# Designing a nanobody against a Rhizobiaceae DNA breaking-rejoining protein

The target is a DNA breaking-rejoining protein from Rhizobiaceae, possibly just one domain of it.

Target sequence: MVLVGQQATAADKTVVVKFKPGARSTTVKGSLRGYDGVTYVIGANAGQAMSILFSPKNSSCYFNVTAPGAEEALFNGSTTGNEFSANLDASGNYEAQVYLMRNAARRNETCQYSMTVEIGG

Starting nanobody: DVQLVESGGGVVQPGGSLRLSCVASGYSLSFLNVGWYRQAPGKEREKVAHISSVGFAYYADSAKGRFTISRDESKNTVYLQMNSLRPEDTAAYYCRAYVTTIGEPYWGQGTLVTVSS

Predicted starting complex, target first:
């Protein structure tokens, strides 16, 4: 009997997004593979506008956004696309999670990407 | 699919403490927003607390100051530490996980907490 596959260990990462003094925009670059994920923590206040432009090099790579205090995402990139824009209803830590779709993750594909976050208000 | 198994419920006196556990399988906690809900007899199910995929905790007003939600990533387990328990905390407690990458919620079977002398 031939055993197929080994249990993969996912490596997950949390990054706090920081803006330079006076800046309203910043760009982060990252890479992930397989079932790994990277979550960007973005502090913001109700009444501000937030936009995120996601530029992946793998078409099966997406991001979702979850508001502070919410359990469910307010934005699902796999159904909506690579651009998030919203007037924010809550203050606190927004979580933008980057990931590969399950099939691409299972194939151990790589996603290199850039993500530009802008907060205005 | 996510499977959730709760444990730690029981009978305690007012002022007592219990720790509920919710063991998740199918996804790492880094992809789950996990919450505790409760339903007392004759009442609607209400949120008690949840912990985000990166570990930020959020509490309902009734839980603040008495309950603490936490997690152990190495055991893929979320806990609810309940202190200073009161008779009105008597309820079935349910673990709920929301998979952040596919937007699907999952529920555990529940564990009963009874606070009475």
């Amino acid at each position: 009997m031939v055993l197929v596959g080994q249990q993969a260990t996912a490596a997950d990462k949390t990054v706090v997004v920081k803006f330079k003094p006076g800046a309203r925009s910043t760009t982060v670059k990252g890479s992930l593979r397989g079932y790994d994920g990277v979550t960007y923590v973005i502090g913001a206040n109700a009444g501000q506008a937030m936009s995120i432009l996601f530029s992946p090099k793998n078409s099966s790579c997406y991001f979702n956004v979850t508001a502070p205090g919410a359990e469910e995402a307010l934005f699902n990139g796999s159904t909506t696309g690579n651009e998030f824009s919203a007037n924010l209803d809550a203050s606190g830590n927004y979580e933008a999670q980057v990931y590969l779709m399950r099939n691409a993750a299972r194939r151990n594909e790589t996603c290199q990407y850039s993500m530009t976050v802008e907060i205005g208000g | 699919d996510v499977q959730l198994v709760e444990s730690g419920g029981g009978v305690v006196q007012p002022g007592g403490s219990l720790r509920l556990s919710c063991v998740a399988s199918g996804y790492s906690l880094s992809f789950l927003n996990v919450g505790w809900y409760r339903q007392a007899p004759g009442k609607e199910r209400e949120k008690v607390a949840h912990i985000s995929s990166v570990g930020f905790a959020y509490y309902a007003d009734s839980a603040k100051g008495r309950f603490t939600i936490s997690r152990d990533e190495s055991k893929n387990t979320v806990y609810l530490q309940m202190n200073s328990l009161r008779p009105e905390d008597t309820a079935a407690y349910y673990c709920r996980a929301y998979v952040t990458t596919i937007g699907e919620p999952y529920w555990g079977q529940g564990t009963l907490v009874t606070v009475s002398s």

However plausible they look, all the structures and binding effects here are computed predictions rather than measurements.

## The CDR loops and the target's acidic patches

Q: Rate the nanobody mutations S30Q and F31Y in CDR1, with V54P in CDR2: do they help, hurt or make no difference?

A: They hurt predicted binding badly. S30 hydrogen-bonds to target D12 and Q97, whereas Q30 only rests against target K13. The ring at 31 leaves target Q97 for Y35 and D36, and bonds to the backbone of target G37. P54 keeps valine's contacts and adds target V41, though proline may strain the loop. No single mutation can be blamed, and the starting design stays.

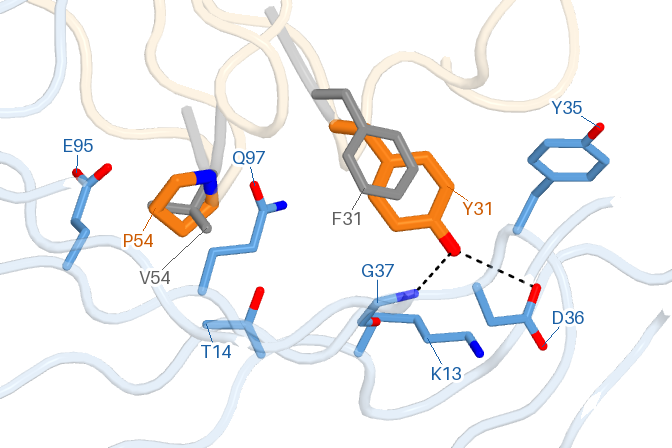
F31Y and V54P near target T14, Y35, D36, G37 and E95, with old side chains gray, new ones orange and target residues blue. In every panel, a dashed line is a polar contact in that particular model; the text counts only contacts that most of the models share.

Q: Should S52T in CDR2 and Y98H in CDR3 go into the affinity-maturation round?

A: No; they are predicted to undermine binding severely. S52 hydrogen-bonds to target E95, while Y98 lies against target E71 and E72 and bonds to the backbone of A73. An extra methyl or a shorter ring might disturb these fits, but the variant cannot be placed reliably on the target, so its contacts are unknown.

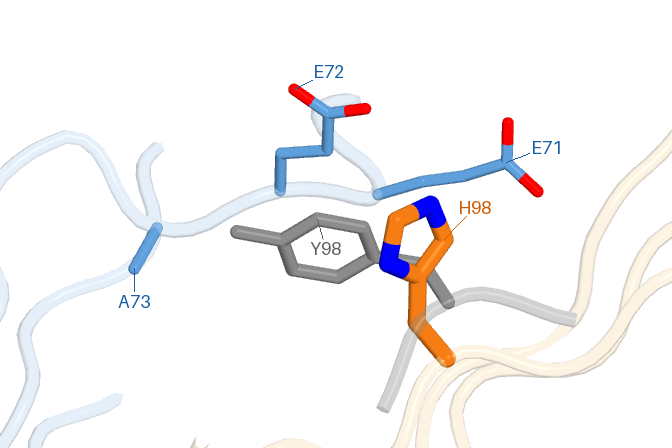
Y98H beside target E71, E72 and A73.

Q: Classify the CDR1 variant Y27W plus F31L as affinity-enhancing, affinity-reducing or neutral.

A: Affinity-reducing, by prediction. W27 lacks tyrosine's hydroxyl and loses the hydrogen bond to target R102. L31 only grazes target G37 and Q97, where phenylalanine sits snugly. In CDR2, H50 lets go of target A70, and a new bond from Y58 to the backbone of target G69 apparently cannot offset the losses.

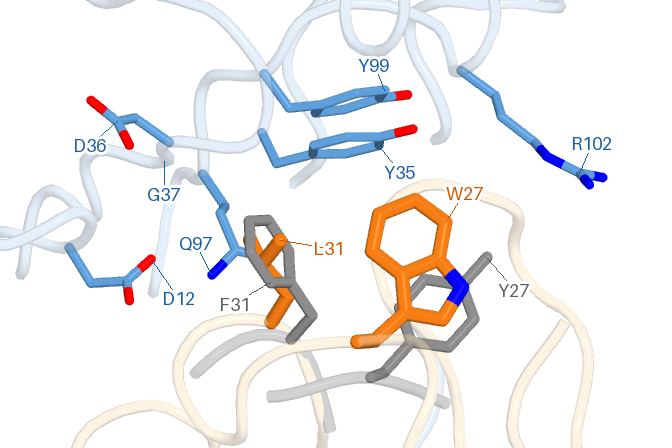
F31L and Y27W near target Y35, G37, Q97 and R102.

Q: Does Y58Q, alone in CDR2, help, hurt or change nothing?

A: It hurts modelled binding greatly. Y58 lies against P68 and G69 in a target loop, and with glutamine no dependable binding arrangement emerges. A flat aromatic ring suits a surface of proline and bare backbone, and a flexible polar chain probably covers it poorly.

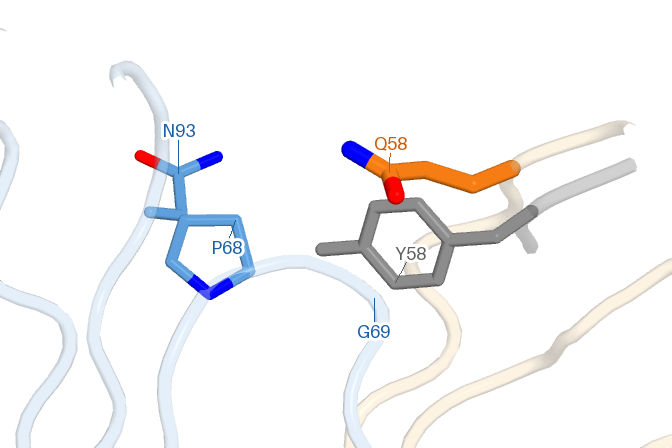
Y58Q beside target P68, G69 and N93.

Q: Should N33F in CDR1 be carried forward together with V54L and F56I in CDR2?

A: No; expected binding is far weaker. N33 hydrogen-bonds to the backbone of target E71, which a phenylalanine side chain cannot do. On the target's strands, binder V54 covers T14, T39 and E95, and binder F56 covers V41 and N93. The new complex is too uncertain to show which fit suffers.

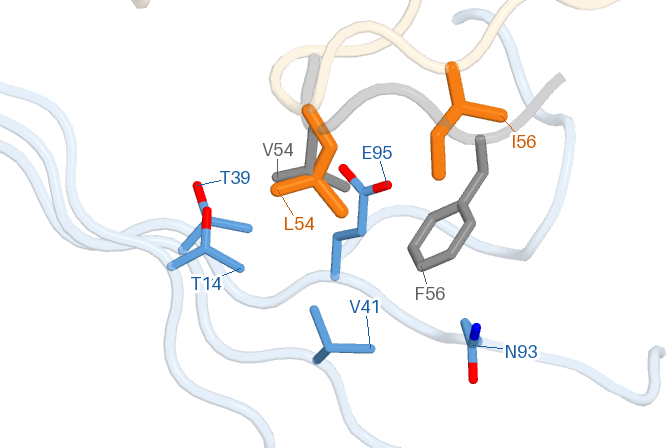
V54L and F56I over target T14, T39, V41, N93 and E95.

Q: Is the variant with V34P in CDR1, Y58K in CDR2 and Y98S in CDR3 affinity-enhancing, affinity-reducing or neutral?

A: Strongly affinity-reducing, as computed. It removes the rings lying against target P68 and G69 and against target E71 and E72. V34 only brushes target E71, but proline there could distort the nanobody's backbone. These are inferences, since the variant has no trustworthy placement.

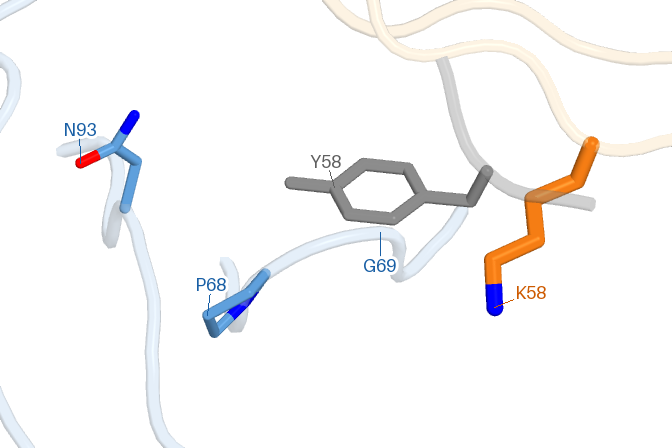
Y58K beside target P68, G69 and N93.

Q: Rate V54T in CDR2 with R96K and Y98F in CDR3: helpful, harmful or neutral?

A: Very harmful to predicted binding, although each swap is conservative. R96 forms salt bridges with target E71 and E72, and Y98 rests on the same pair. Lysine keeps the charge with different geometry, phenylalanine drops a hydroxyl, and threonine adds polarity near target T14 and T39. Any of these could matter, and the new contacts are unresolved. The starting sequence remains the best design so far.

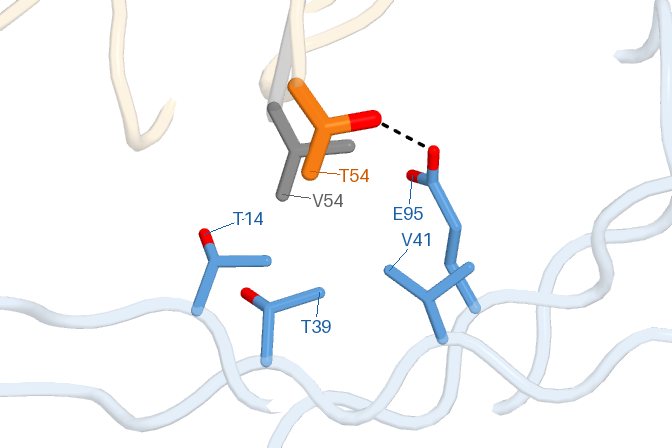
V54T over target T14, T39, V41 and E95.

## The target's strand surface and E71 loop

Q: Does T100W in CDR3 belong in the affinity-maturation round?

A: Yes; it is predicted to boost binding and gives the best design so far. Threonine's hydrogen bond to target Q97 gives way to an indole lying against target Q97 and Y99. Binder S53 now bonds to that glutamine, S30 releases it, and F31 moves from target G37 and Q97 to A10 and A11. The broad ring probably covers the strand better while target Q97 keeps a polar partner.

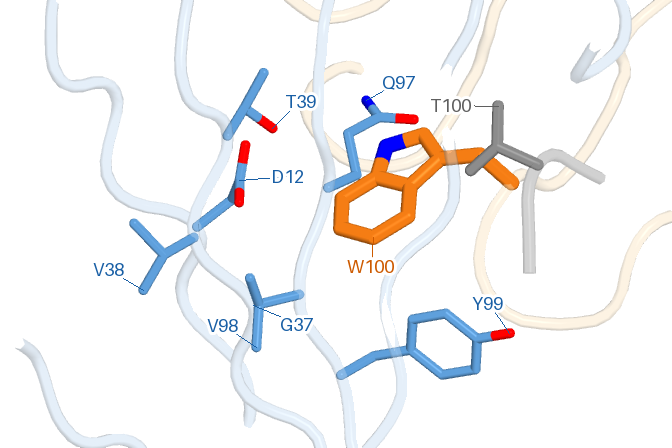
T100W near target G37, Q97 and Y99.

Q: With W100 in place, classify N33K in CDR1 plus H50L and V54L in CDR2: enhancing, reducing or neutral?

A: They sharply reduce predicted affinity. K33 gives up the bond to the backbone of target E71, gaining hydrogen bonds to target T66 and Q97 and a salt bridge with E95. L50 loses histidine's bond to the backbone of target A70, while L54 keeps valine's partners. Binder K47 also loses its salt bridge with target E71, and F56 leaves target V41. The new polar contacts seem a poor exchange for the old network.

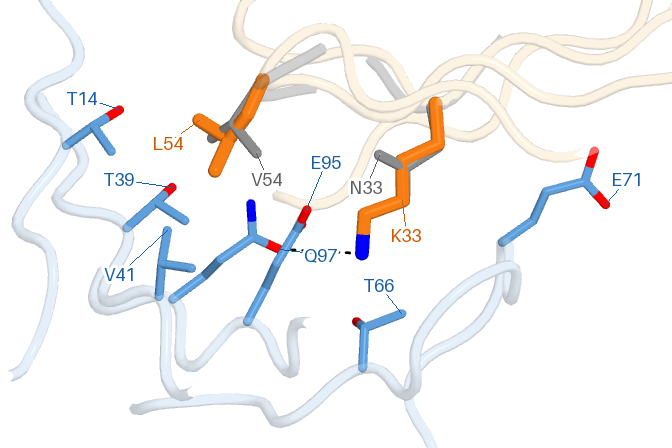
V54L and N33K among target T14, T39, T66, E71, E95 and Q97.

Q: Rate Y98N in CDR3: does it help, hurt or leave binding alone?

A: It hurts computed binding. Asparagine bonds to the backbone of target E71 but no longer covers E71 and E72 as the ring does. The nanobody shifts, bringing T101 to target T66 and E71 and pulling F31 off target A10, A11 and D12. Tyrosine's bulk may therefore help set the whole binder's orientation.

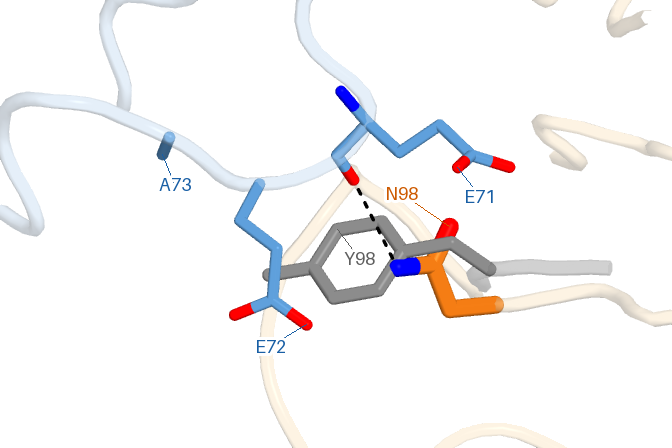
Y98N beside target E71, E72 and A73.

## CDR1, CDR3 and the region around target D12

Q: Should the CDR1 pair Y27N and F31N be kept for affinity maturation?

A: No; modelled binding falls steeply. Position 27 now has no lasting target contact with either residue. F31, however, touches target A10, A11, D12 and D36, and asparagine holds none of them. Binder K47 also loses its salt bridge with target E71, and V54 leaves target E95. Losing these contacts without replacement is a likely cause.

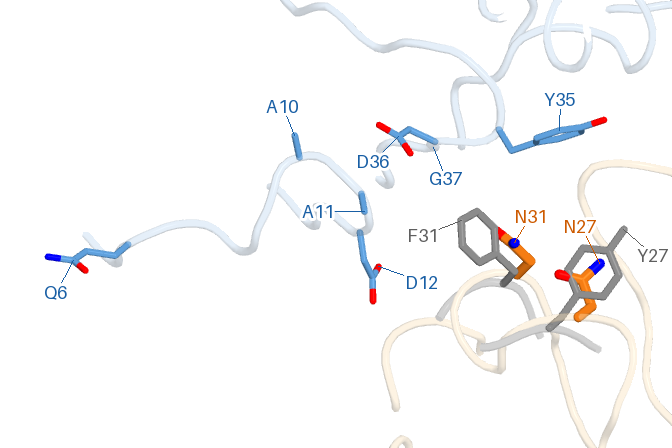
F31N and Y27N near target A10, A11, D12 and D36.

Q: Classify the CDR1 variant S30R as affinity-enhancing, affinity-reducing or neutral toward the target.

A: Markedly affinity-reducing in the prediction. Arginine rests against target D12 as serine does, forming no salt bridge despite the opposite charges. The nanobody shifts and F31 loses target A11 and D12, which suggests that the long side chain is hard to accommodate among these neighbours. T100W remains the only mutation retained.

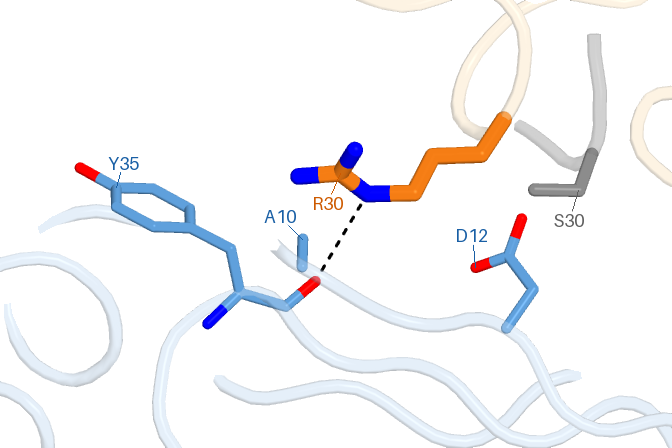
S30R near target A10, D12 and Y35.

Q: Rate S30R and F31S in CDR1 with T101R in CDR3: helpful, harmful or neutral?

A: Helpful to predicted binding, and all three join W100 in the best design so far. R101 keeps threonine's contact with target Y99, adding a salt bridge with target D12 and a hydrogen bond to the backbone of Y35. R30 still rests on target D12, which S31 only skims. S30R hurts alone, so its companions make the difference. Plausibly R101 compensates for the lost F31 contacts while the small serine makes room, though neither mutation is tested separately.

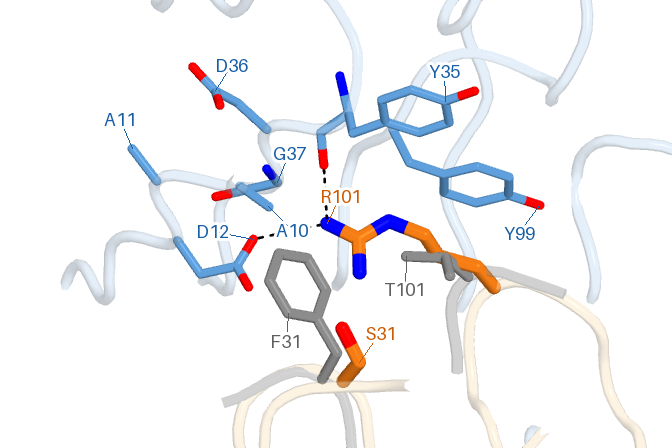
F31S and T101R near target D12, Y35, D36 and Y99.

## Positions along CDR1 and the edge of CDR3

Q: Should G26I, Y27F and N33S, all in CDR1, be added to that design?

A: No; they are expected to weaken binding greatly. Positions 26 and 27 make no sustained target contact before or after. N33 presses against target E71 and bonds to its backbone, but the shorter serine hardly reaches it. That loss may outweigh a new bond from S31 to target D12 and a contact between V54 and target V41. Replacing the flexible glycine could also strain the loop.

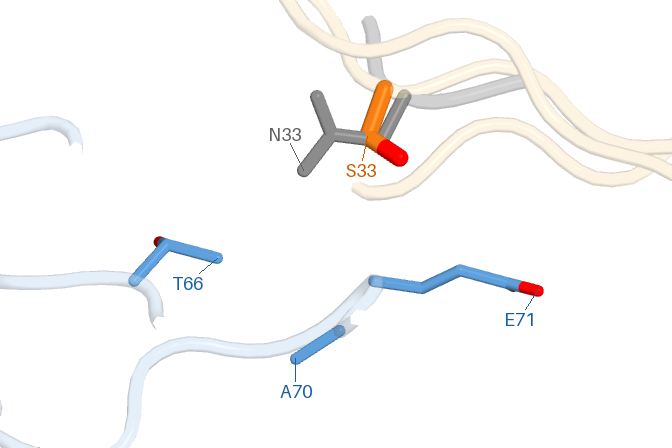
N33S beside target T66, A70 and E71.

Q: Is the CDR1 variant L29I affinity-enhancing, affinity-reducing or neutral?

A: Affinity-reducing, as modelled, so leucine stays. Neither side chain holds the target steadily, and binder S31 even gains a hydrogen bond to target D12. The contacts do not explain the decline; isoleucine's branching near the backbone might alter the loop's internal fit.

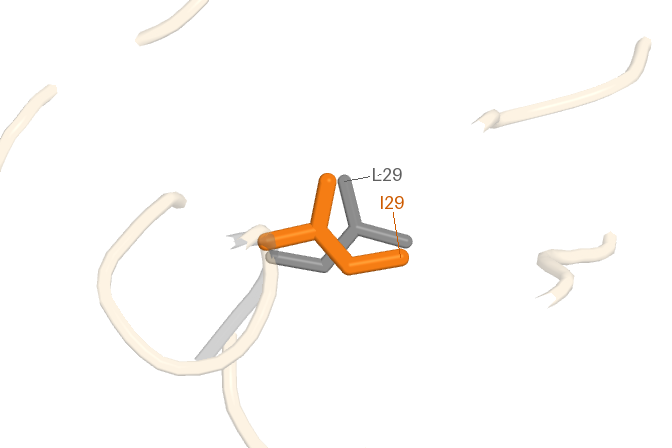
L29I, with no target residue close enough to draw.

Q: Rate V34I in CDR1 with I102S in CDR3: do they help, hurt or make no difference?

A: They help predicted binding, and both are kept. Binder V34 grazes target E71 and binder I102 grazes target R102, while neither replacement keeps a steady contact. The contacts leave the gain unexplained. Better internal packing or less exposed hydrophobic surface is possible, but neither mutation can take the credit alone.

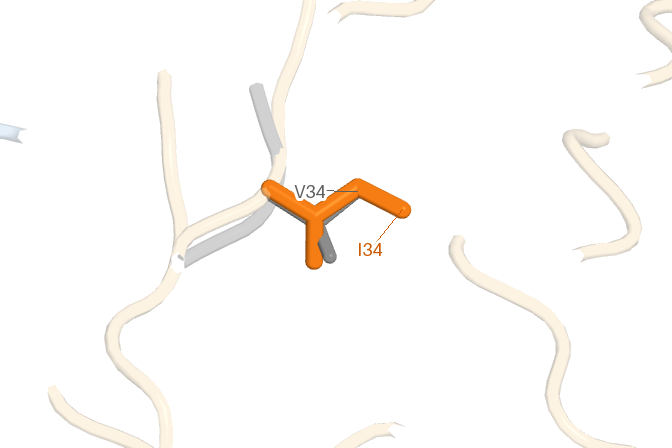
V34I, with no target residue near enough to show.

## The whole interface

The best design overall carries S30R, F31S, V34I, T100W, T101R and I102S. It is predicted to bind far better than the start, with a confidently modelled interface.

Final nanobody: DVQLVESGGGVVQPGGSLRLSCVASGYSLRSLNIGWYRQAPGKEREKVAHISSVGFAYYADSAKGRFTISRDESKNTVYLQMNSLRPEDTAAYYCRAYVWRSGEPYWGQGTLVTVSS

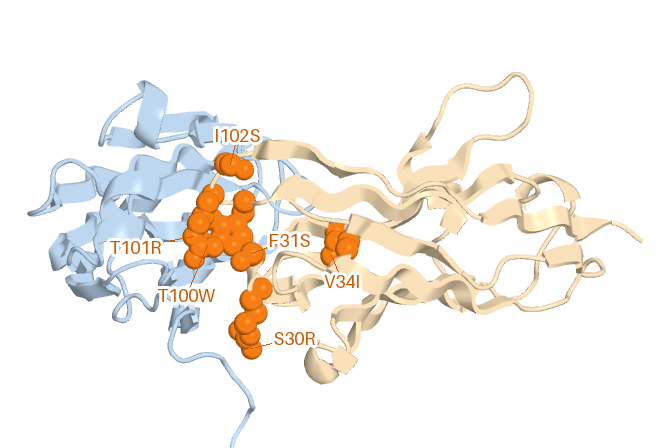
The final complex, with the target pale blue, the binder pale orange and side chains that differ from the start as orange spheres.

The predictions favor a polar network around the target's P68 to E72 loop, flanked by aromatic rings. Binder N33 and H50 hydrogen-bond to its backbone, framework Y37 and K47 offer target E71 a hydroxyl and a positive charge, and binder Y58 and Y98 lie against the loop's ends. Replacing either of those rings alone with a smaller amide lowers predicted binding.

On the target's strands, the favored design uses serines at 52 and 53 to bond to target E95 and Q97, with hydrophobic V54 and F56 alongside. A large aromatic at binder 100, covering target Q97 and Y99, is the one gain traced to a single mutation. A long, positive side chain at 101 reaches target D12 and is favored in combination with binder R30 and S31.

The predictions argue against S30R by itself, against removing F31's contacts without replacing them, and against assuming that a residue without target contacts, such as binder L29, is free to change. Variants that introduce proline or alter binder N33, H50 or V54 also fare poorly, although each carries other mutations that may share the blame.